The binder covers a patch on a histidine kinase from Pleurocapsales made of a helix face, with aromatic and polar side chains, and a neighbouring stretch of loop. It is a 69-residue minibinder that lays its sheet across the helix and meets the loop with its first strand and first helix.

Target sequence: MKEAIQWWYQKKLRQWSSEANLIREQLLQESFAMRRSLELSSIESDKLTAHHQKYVERLENFHSSLKQLSDRLDPPYLNEGLPFALQYSVERWRERLPESQFKLNLPPFWQQKSSTDDFMVFSILEDLLNIQKTNTLSNNLIAIDLEQNLFISKFDRQLKVMFVGEKATNSRLDSDRVEEDTNGNRQELQYLQQIFEGLTSGSCKNISGENSDLWLFEW

Starting binder: SSLEEAIDEVIREAVESFKRLGLKKASKLVELGGLYIVIYIEKDENGNVYYKAKIFDKKFNFLYEKSLN

In silico complex, binder last:
Amino acid sequence: MKEAIQWWYQKKLRQWSSEANLIREQLLQESFAMRRSLELSSIESDKLTAHHQKYVERLENFHSSLKQLSDRLDPPYLNEGLPFALQYSVERWRERLPESQFKLNLPPFWQQKSSTDDFMVFSILEDLLNIQKTNTLSNNLIAIDLEQNLFISKFDRQLKVMFVGEKATNSRLDSDRVEEDTNGNRQELQYLQQIFEGLTSGSCKNISGENSDLWLFEW
Amino acid sequence: SSLEEAIDEVIREAVESFKRLGLKKASKLVELGGLYIVIYIEKDENGNVYYKAKIFDKKFNFLYEKSLN
Repeated sequence: MKEAIQWWYQKKLRQWSSEANLIREQLLQESFAMRRSLELSSIESDKLTAHHQKYVERLENFHSSLKQLSDRLDPPYLNEGLPFALQYSVERWRERLPESQFKLNLPPFWQQKSSTDDFMVFSILEDLLNIQKTNTLSNNLIAIDLEQNLFISKFDRQLKVMFVGEKATNSRLDSDRVEEDTNGNRQELQYLQQIFEGLTSGSCKNISGENSDLWLFEW
Repeated sequence: SSLEEAIDEVIREAVESFKRLGLKKASKLVELGGLYIVIYIEKDENGNVYYKAKIFDKKFNFLYEKSLN
């Protein structure tokens, strides 16, 4: 418990630091690029359209970077319900992992009982996906199933996450490096389990097979 | 249009379901005609319950909102 909370806190500190560095590196670079584009546009009036287009593209890149930062600091669409937030997250993951197949099943209705629990579940899913993307090879199936039983009062919500495909340990990589990465990822997954159970008072189970890995969250 | 009529019907059906099930803080997500329709319950400062729908495109851009009291 104490080790899992310390791991989670250290992970959040690294994420915040990484996002701060992203702001400095991307925002400062884009600000310099926008200033440079303005200076160049004053040299040739006949090329104003080309410089204008280049300036528009840099503004779009700047806004995209701010949107990514905003999404990391405040996960979007949780106010519209956990199902819609998951729909958005999965679409972003499909863009990041075009070689993987994502299947998403959502409940017909979502009764919000705790916004804190919804945030925690969303965050843990994002962390699980980030850790597991390094453990899998191409052509993976990732199935995410959110359910809620509206007729019971305890443990009425369930999230299933299934990873199907060959694991990275089947590849012919440097065994020492692969073994260290796998061991560190296993420990992080154990900490995620402890964090979920400690913070939601729910249950987290992991059932691993040779070509599959199932995570079951109940709260 | 027929799409707009279908959206209105989905909203009405969702609101009737919220009332029938007695849901007080809930949402429903429907995909229809290349759009995301999110129907949910909102309370004001006085405790009055309002039903709202937000419509988004496939890129998650907000398009418009409808209220049904």

All structures and outcomes here are computed predictions, and none has been measured. Each candidate is compared with the reference, meaning the best design so far. Residues numbered up to 69 below are the binder's, and higher numbers are the target's.

At the start, binder S17, F18, L21, L23 and K28 gather around target F109, while the backbones of K25 and S27 hydrogen-bond with those of Q112 and W110. L29, Y36, V38, F56 and F60 cover F84, and K54 forms a salt bridge with E80.

The first candidate, S17->P, is predicted to impair binding. Proline still touches F109, but L21 and L23 lose their contact with that ring. Proline lacks the backbone NH that a helix uses for hydrogen bonding, so it probably distorts the first helix and displaces those leucines.

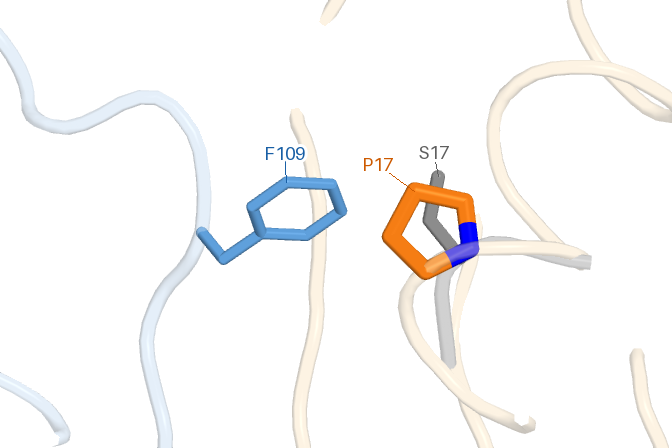
S17->P beside target F109, with the old side chain gray, the new one orange and target residues blue. In every panel, a dashed line is a polar contact in that particular model; a bond that most other predictions lack is treated as absent in the text.

A26->S ranks far worse. The alanine, on the first strand, only grazes W110, Q111 and Q112, and the serine variant has no reliable modelled placement. A hydroxyl might disturb the backbone pairing on either side, but the contacts do not establish a cause.

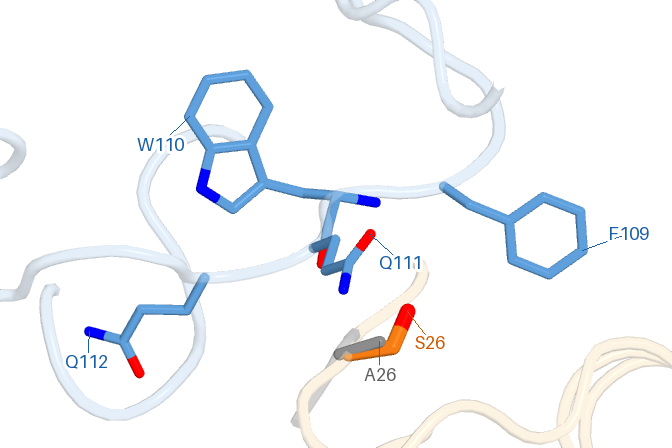
A26->S overlaid on the earlier pose, near target F109, W110, Q111 and Q112.

For K54->F, the predicted effect is strongly negative. Lysine on the third strand lies against E80 and pairs with its charge, whereas the variant cannot be positioned with confidence. The likely problem is that a neutral ring leaves the carboxylate without its partner.

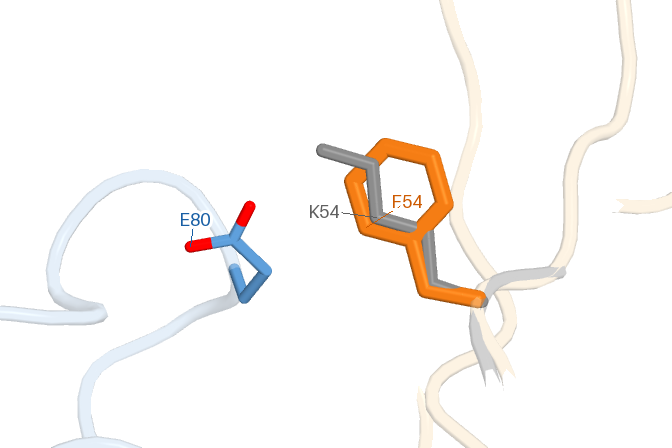
K54->F overlaid on the earlier pose, with target E80.

K28->S is predicted to strengthen binding. Serine keeps this first-strand position against F109 and adds a hydrogen bond to the backbone of P108, although L23 loses touch with F109. The new bond plausibly fastens the strand more firmly to the target loop. This candidate becomes the reference.

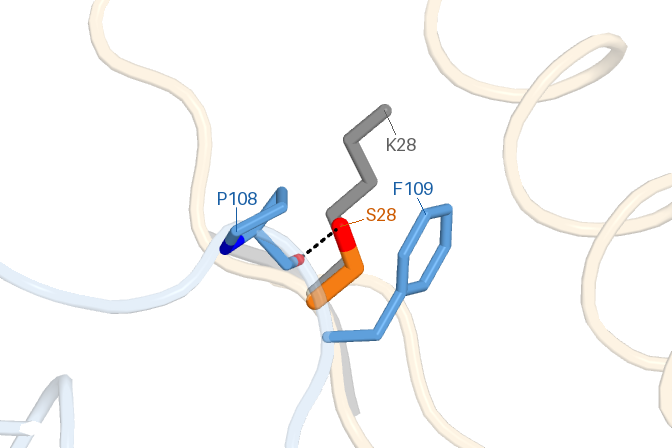
K28->S with target P108 and F109.

Next door, L29->I ranks worse. Leucine rests on F84, and isoleucine touches both F84 and Q87, so lost contact is not the explanation. Branching close to the backbone may suit this spot less well.

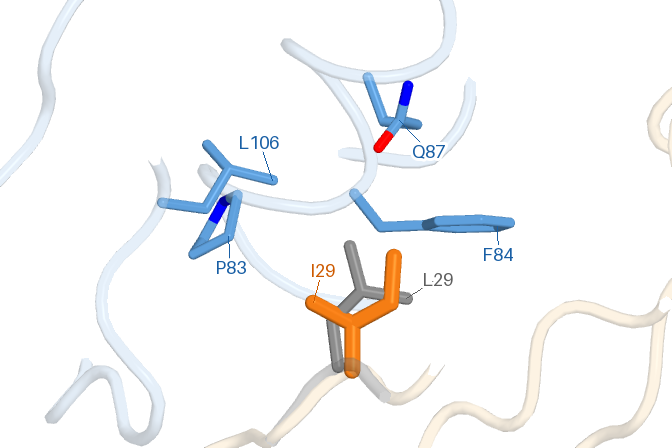
L29->I among target P83, F84, Q87 and L106.

L29->W is predicted to weaken binding. The indole keeps F84 and reaches Q87 and L106. Elsewhere, K54 gains packing against E80, but Y36 comes away from Q87. The large ring may be unsettling its neighbours, at a cost that outweighs the added coverage.

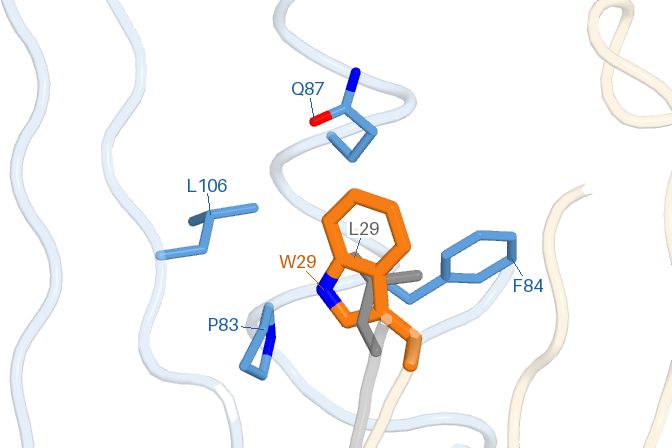
L29->W with target P83, F84, Q87 and L106.

On the second strand, Y36->M has a negative predicted effect. Tyrosine spans F84 and Q87, while methionine holds only F84. Binder E31 picks up a hydrogen bond to Q87, which apparently does not make up for the missing flat ring.

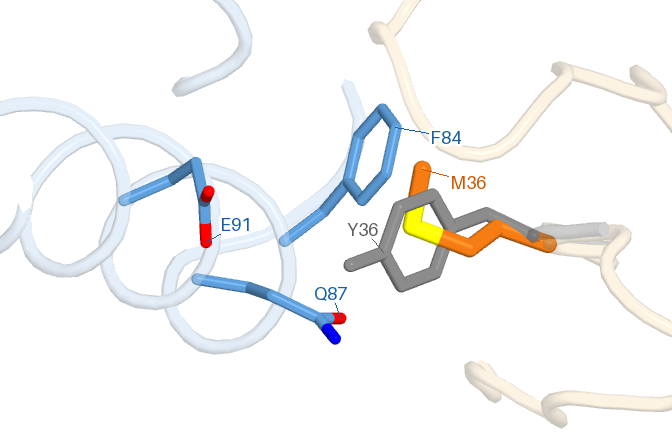
Y36->M near target F84, Q87 and E91.

S28->R ranks about level with the reference. Arginine keeps both the hydrogen bond to the P108 backbone and the contact with F109. Since such different side chains do equally well, the earlier gain seems to follow that shared bond more than serine's small size. Serine stays.

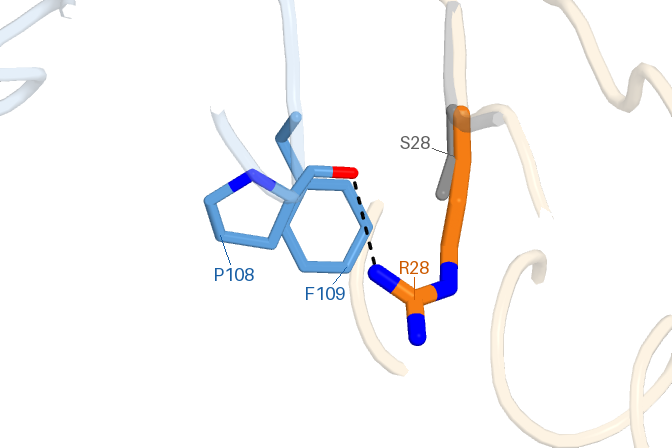
S28->R beside target P108 and F109.

F60->H leaves predicted binding essentially unchanged. From a binder loop, phenylalanine contacts Y77, F84, Q87, Y88 and E91, and its backbone hydrogen-bonds to Y77. Histidine preserves this arrangement, except that a hydrogen bond to Q87 replaces packing there. A more polar ring seems acceptable in this partly polar site, but F60 is kept.

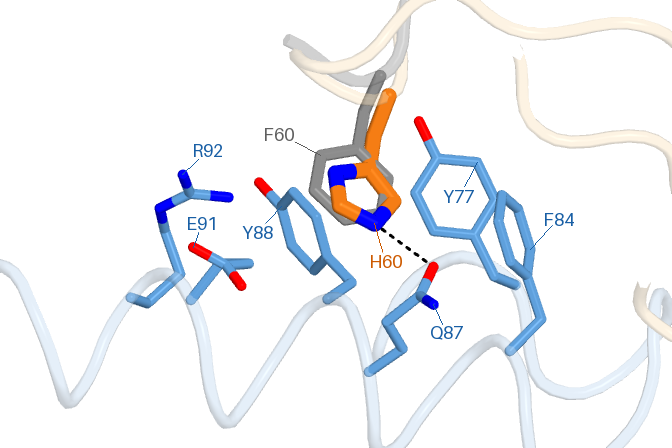
F60->H amid target Y77, F84, Q87, Y88, E91 and R92.

With A14->I, the ranking hardly moves. Alanine in the first helix only brushes F109, and isoleucine makes full contact. Other binder residues already surround that ring, which may be why more hydrophobic surface adds little.

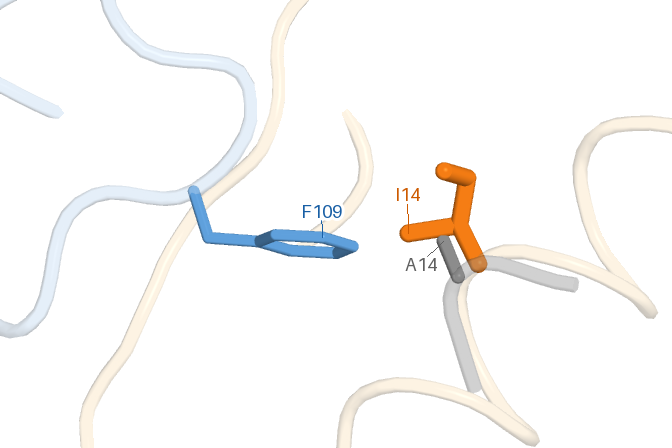
A14->I next to target F109.

F60->L is predicted to impair binding severely. Leucine still meets F84, Q87, Y88 and E91, but both the packing and the backbone hydrogen bond with Y77 disappear. K25 also stops packing against Q112, and Y36 against F84. Taken with the histidine result, this suggests that a flat aromatic ring, more than hydrophobicity alone, seats this loop against Y77.

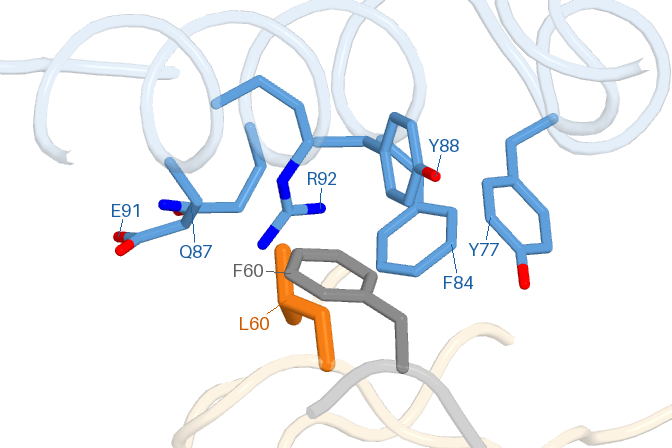
F60->L with target Y77, F84, Q87, Y88, E91 and R92.

Y40->K is predicted to improve binding. The second-strand tyrosine scarcely reaches E80. Lysine lies along it, forms a salt bridge with it and hydrogen-bonds to the backbone of N79, while K54 also gains packing against E80. A flexible, positive side chain appears to complement this acidic spot better. The reference now carries K28->S + Y40->K.

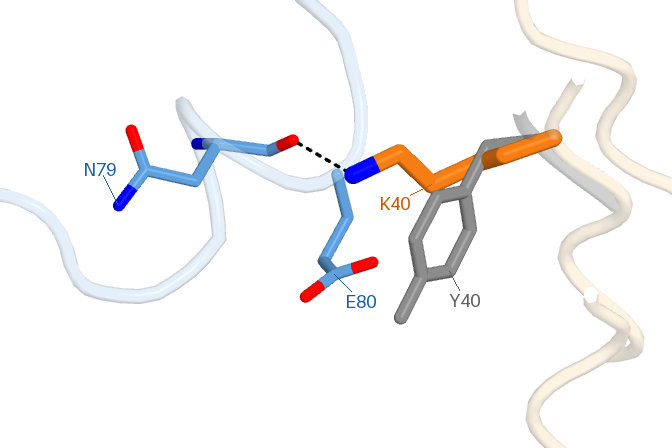
Y40->K with target N79 and E80.

The predicted effect of K25->T is neutral. In the loop before the first strand, threonine keeps the backbone pairing with Q112 and trades lysine's packing for another hydrogen bond to the Q112 backbone. The main chain probably does most of the work here, and lysine remains.

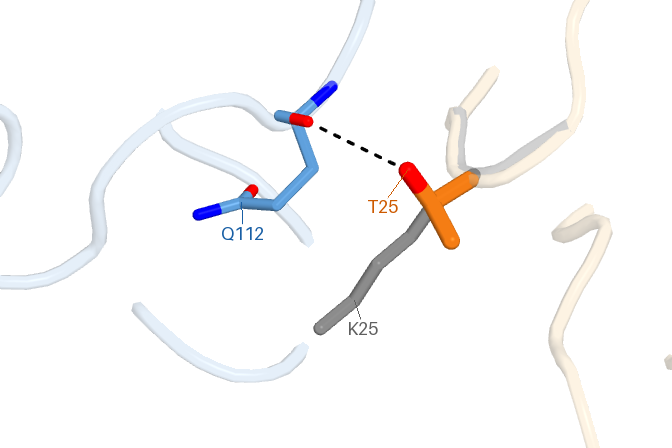
K25->T beside target Q112.

Y36->T ranks worse. Like methionine, threonine keeps F84 and loses Q87, with E31 again forming a hydrogen bond to Q87. L23 shifts from Q111 to F109 and L29 gains P83. Both replacements point to the value of a ring broad enough to cover F84 and Q87 together.

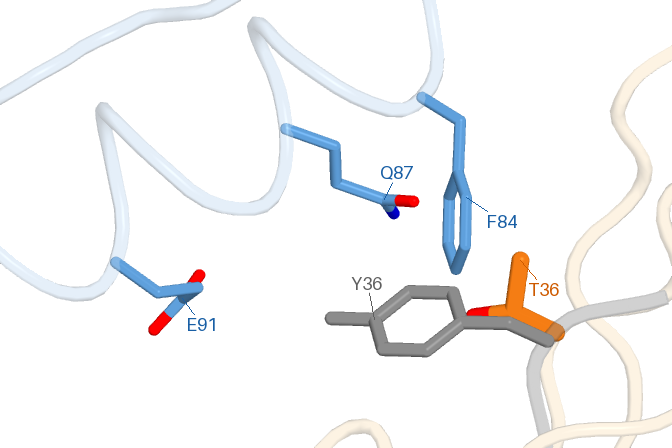
Y36->T near target F84, Q87 and E91.

L23->W makes no appreciable difference to predicted binding. The loop leucine touches Q111 and L150, and tryptophan keeps these and adds F109. L29 also gains contact with P83 and a backbone pairing with P108. The contacts do not explain why these additions bring no benefit, and leucine is retained.

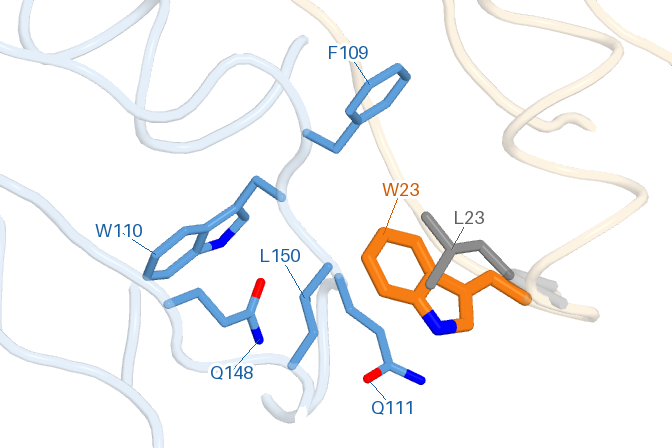
L23->W among target F109, W110, Q111, Q148 and L150.

L29->Q ranks much the same as the reference. Glutamine keeps F84, adds P83, and hydrogen-bonds to Q87 and the F84 backbone. Those bonds may only repay the cost of taking an amide out of water. Like leucine, and unlike isoleucine or tryptophan, it is both moderate in size and unbranched next to the backbone, which may explain why it is tolerated.

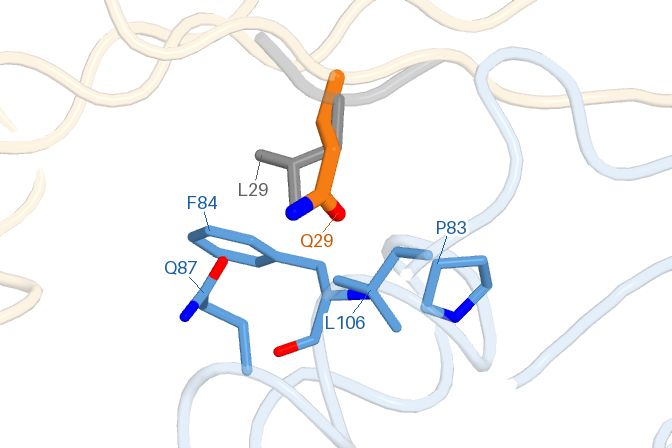
L29->Q with target P83, F84, Q87 and L106.

For K54->R, the predicted effect is negligible. Arginine preserves the packing and salt bridge with E80, and F56 now touches E80 too. Set against the phenylalanine result, this suggests that positive charge matters more than which side chain supplies it. K54 stays.

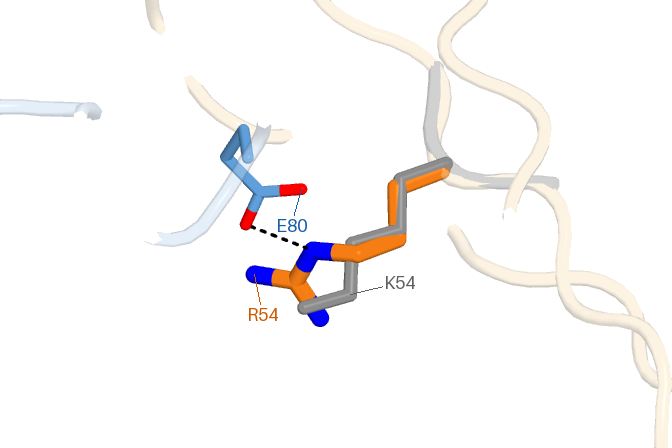
K54->R beside target E80.

The best design overall is K28->S + Y40->K. It ranks far better than the start, and its interface is modelled with confidence.

Final binder: SSLEEAIDEVIREAVESFKRLGLKKASSLVELGGLYIVIKIEKDENGNVYYKAKIFDKKFNFLYEKSLN

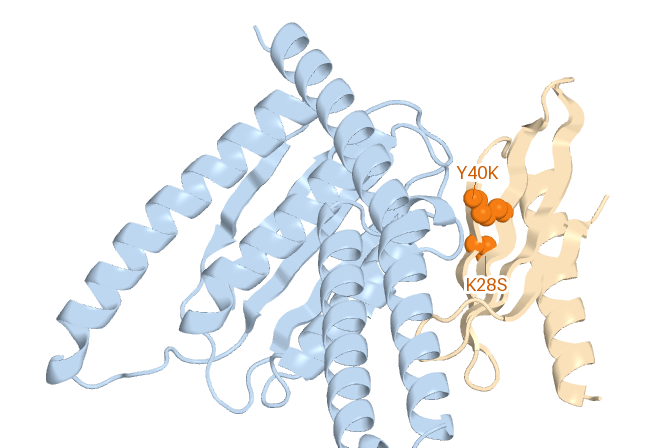
The final complex, with the target pale blue, the binder pale orange and the side chains that differ from the start as orange spheres.

For this target, the predictions favor positive charge around E80, with lysine at binder position 40 and lysine or arginine at 54. Over the helix face carrying F84 and Q87, they favor tyrosine at 36, leucine or glutamine at 29, and an aromatic ring at 60, either phenylalanine or histidine, that keeps hold of Y77. V38 and F56 complete this surface, though neither is varied here.

Along the target loop, the predictions favor backbone pairing with W110 and Q112, serine or arginine at 28 bonding to P108, and an undisturbed first helix against F109. Position 25 tolerates threonine, and extra bulk at 14 or 23 brings no predicted gain. The changes to avoid are above all serine at 26, phenylalanine at 54 and leucine at 60, followed by proline at 17, isoleucine or tryptophan at 29, and methionine or threonine at 36.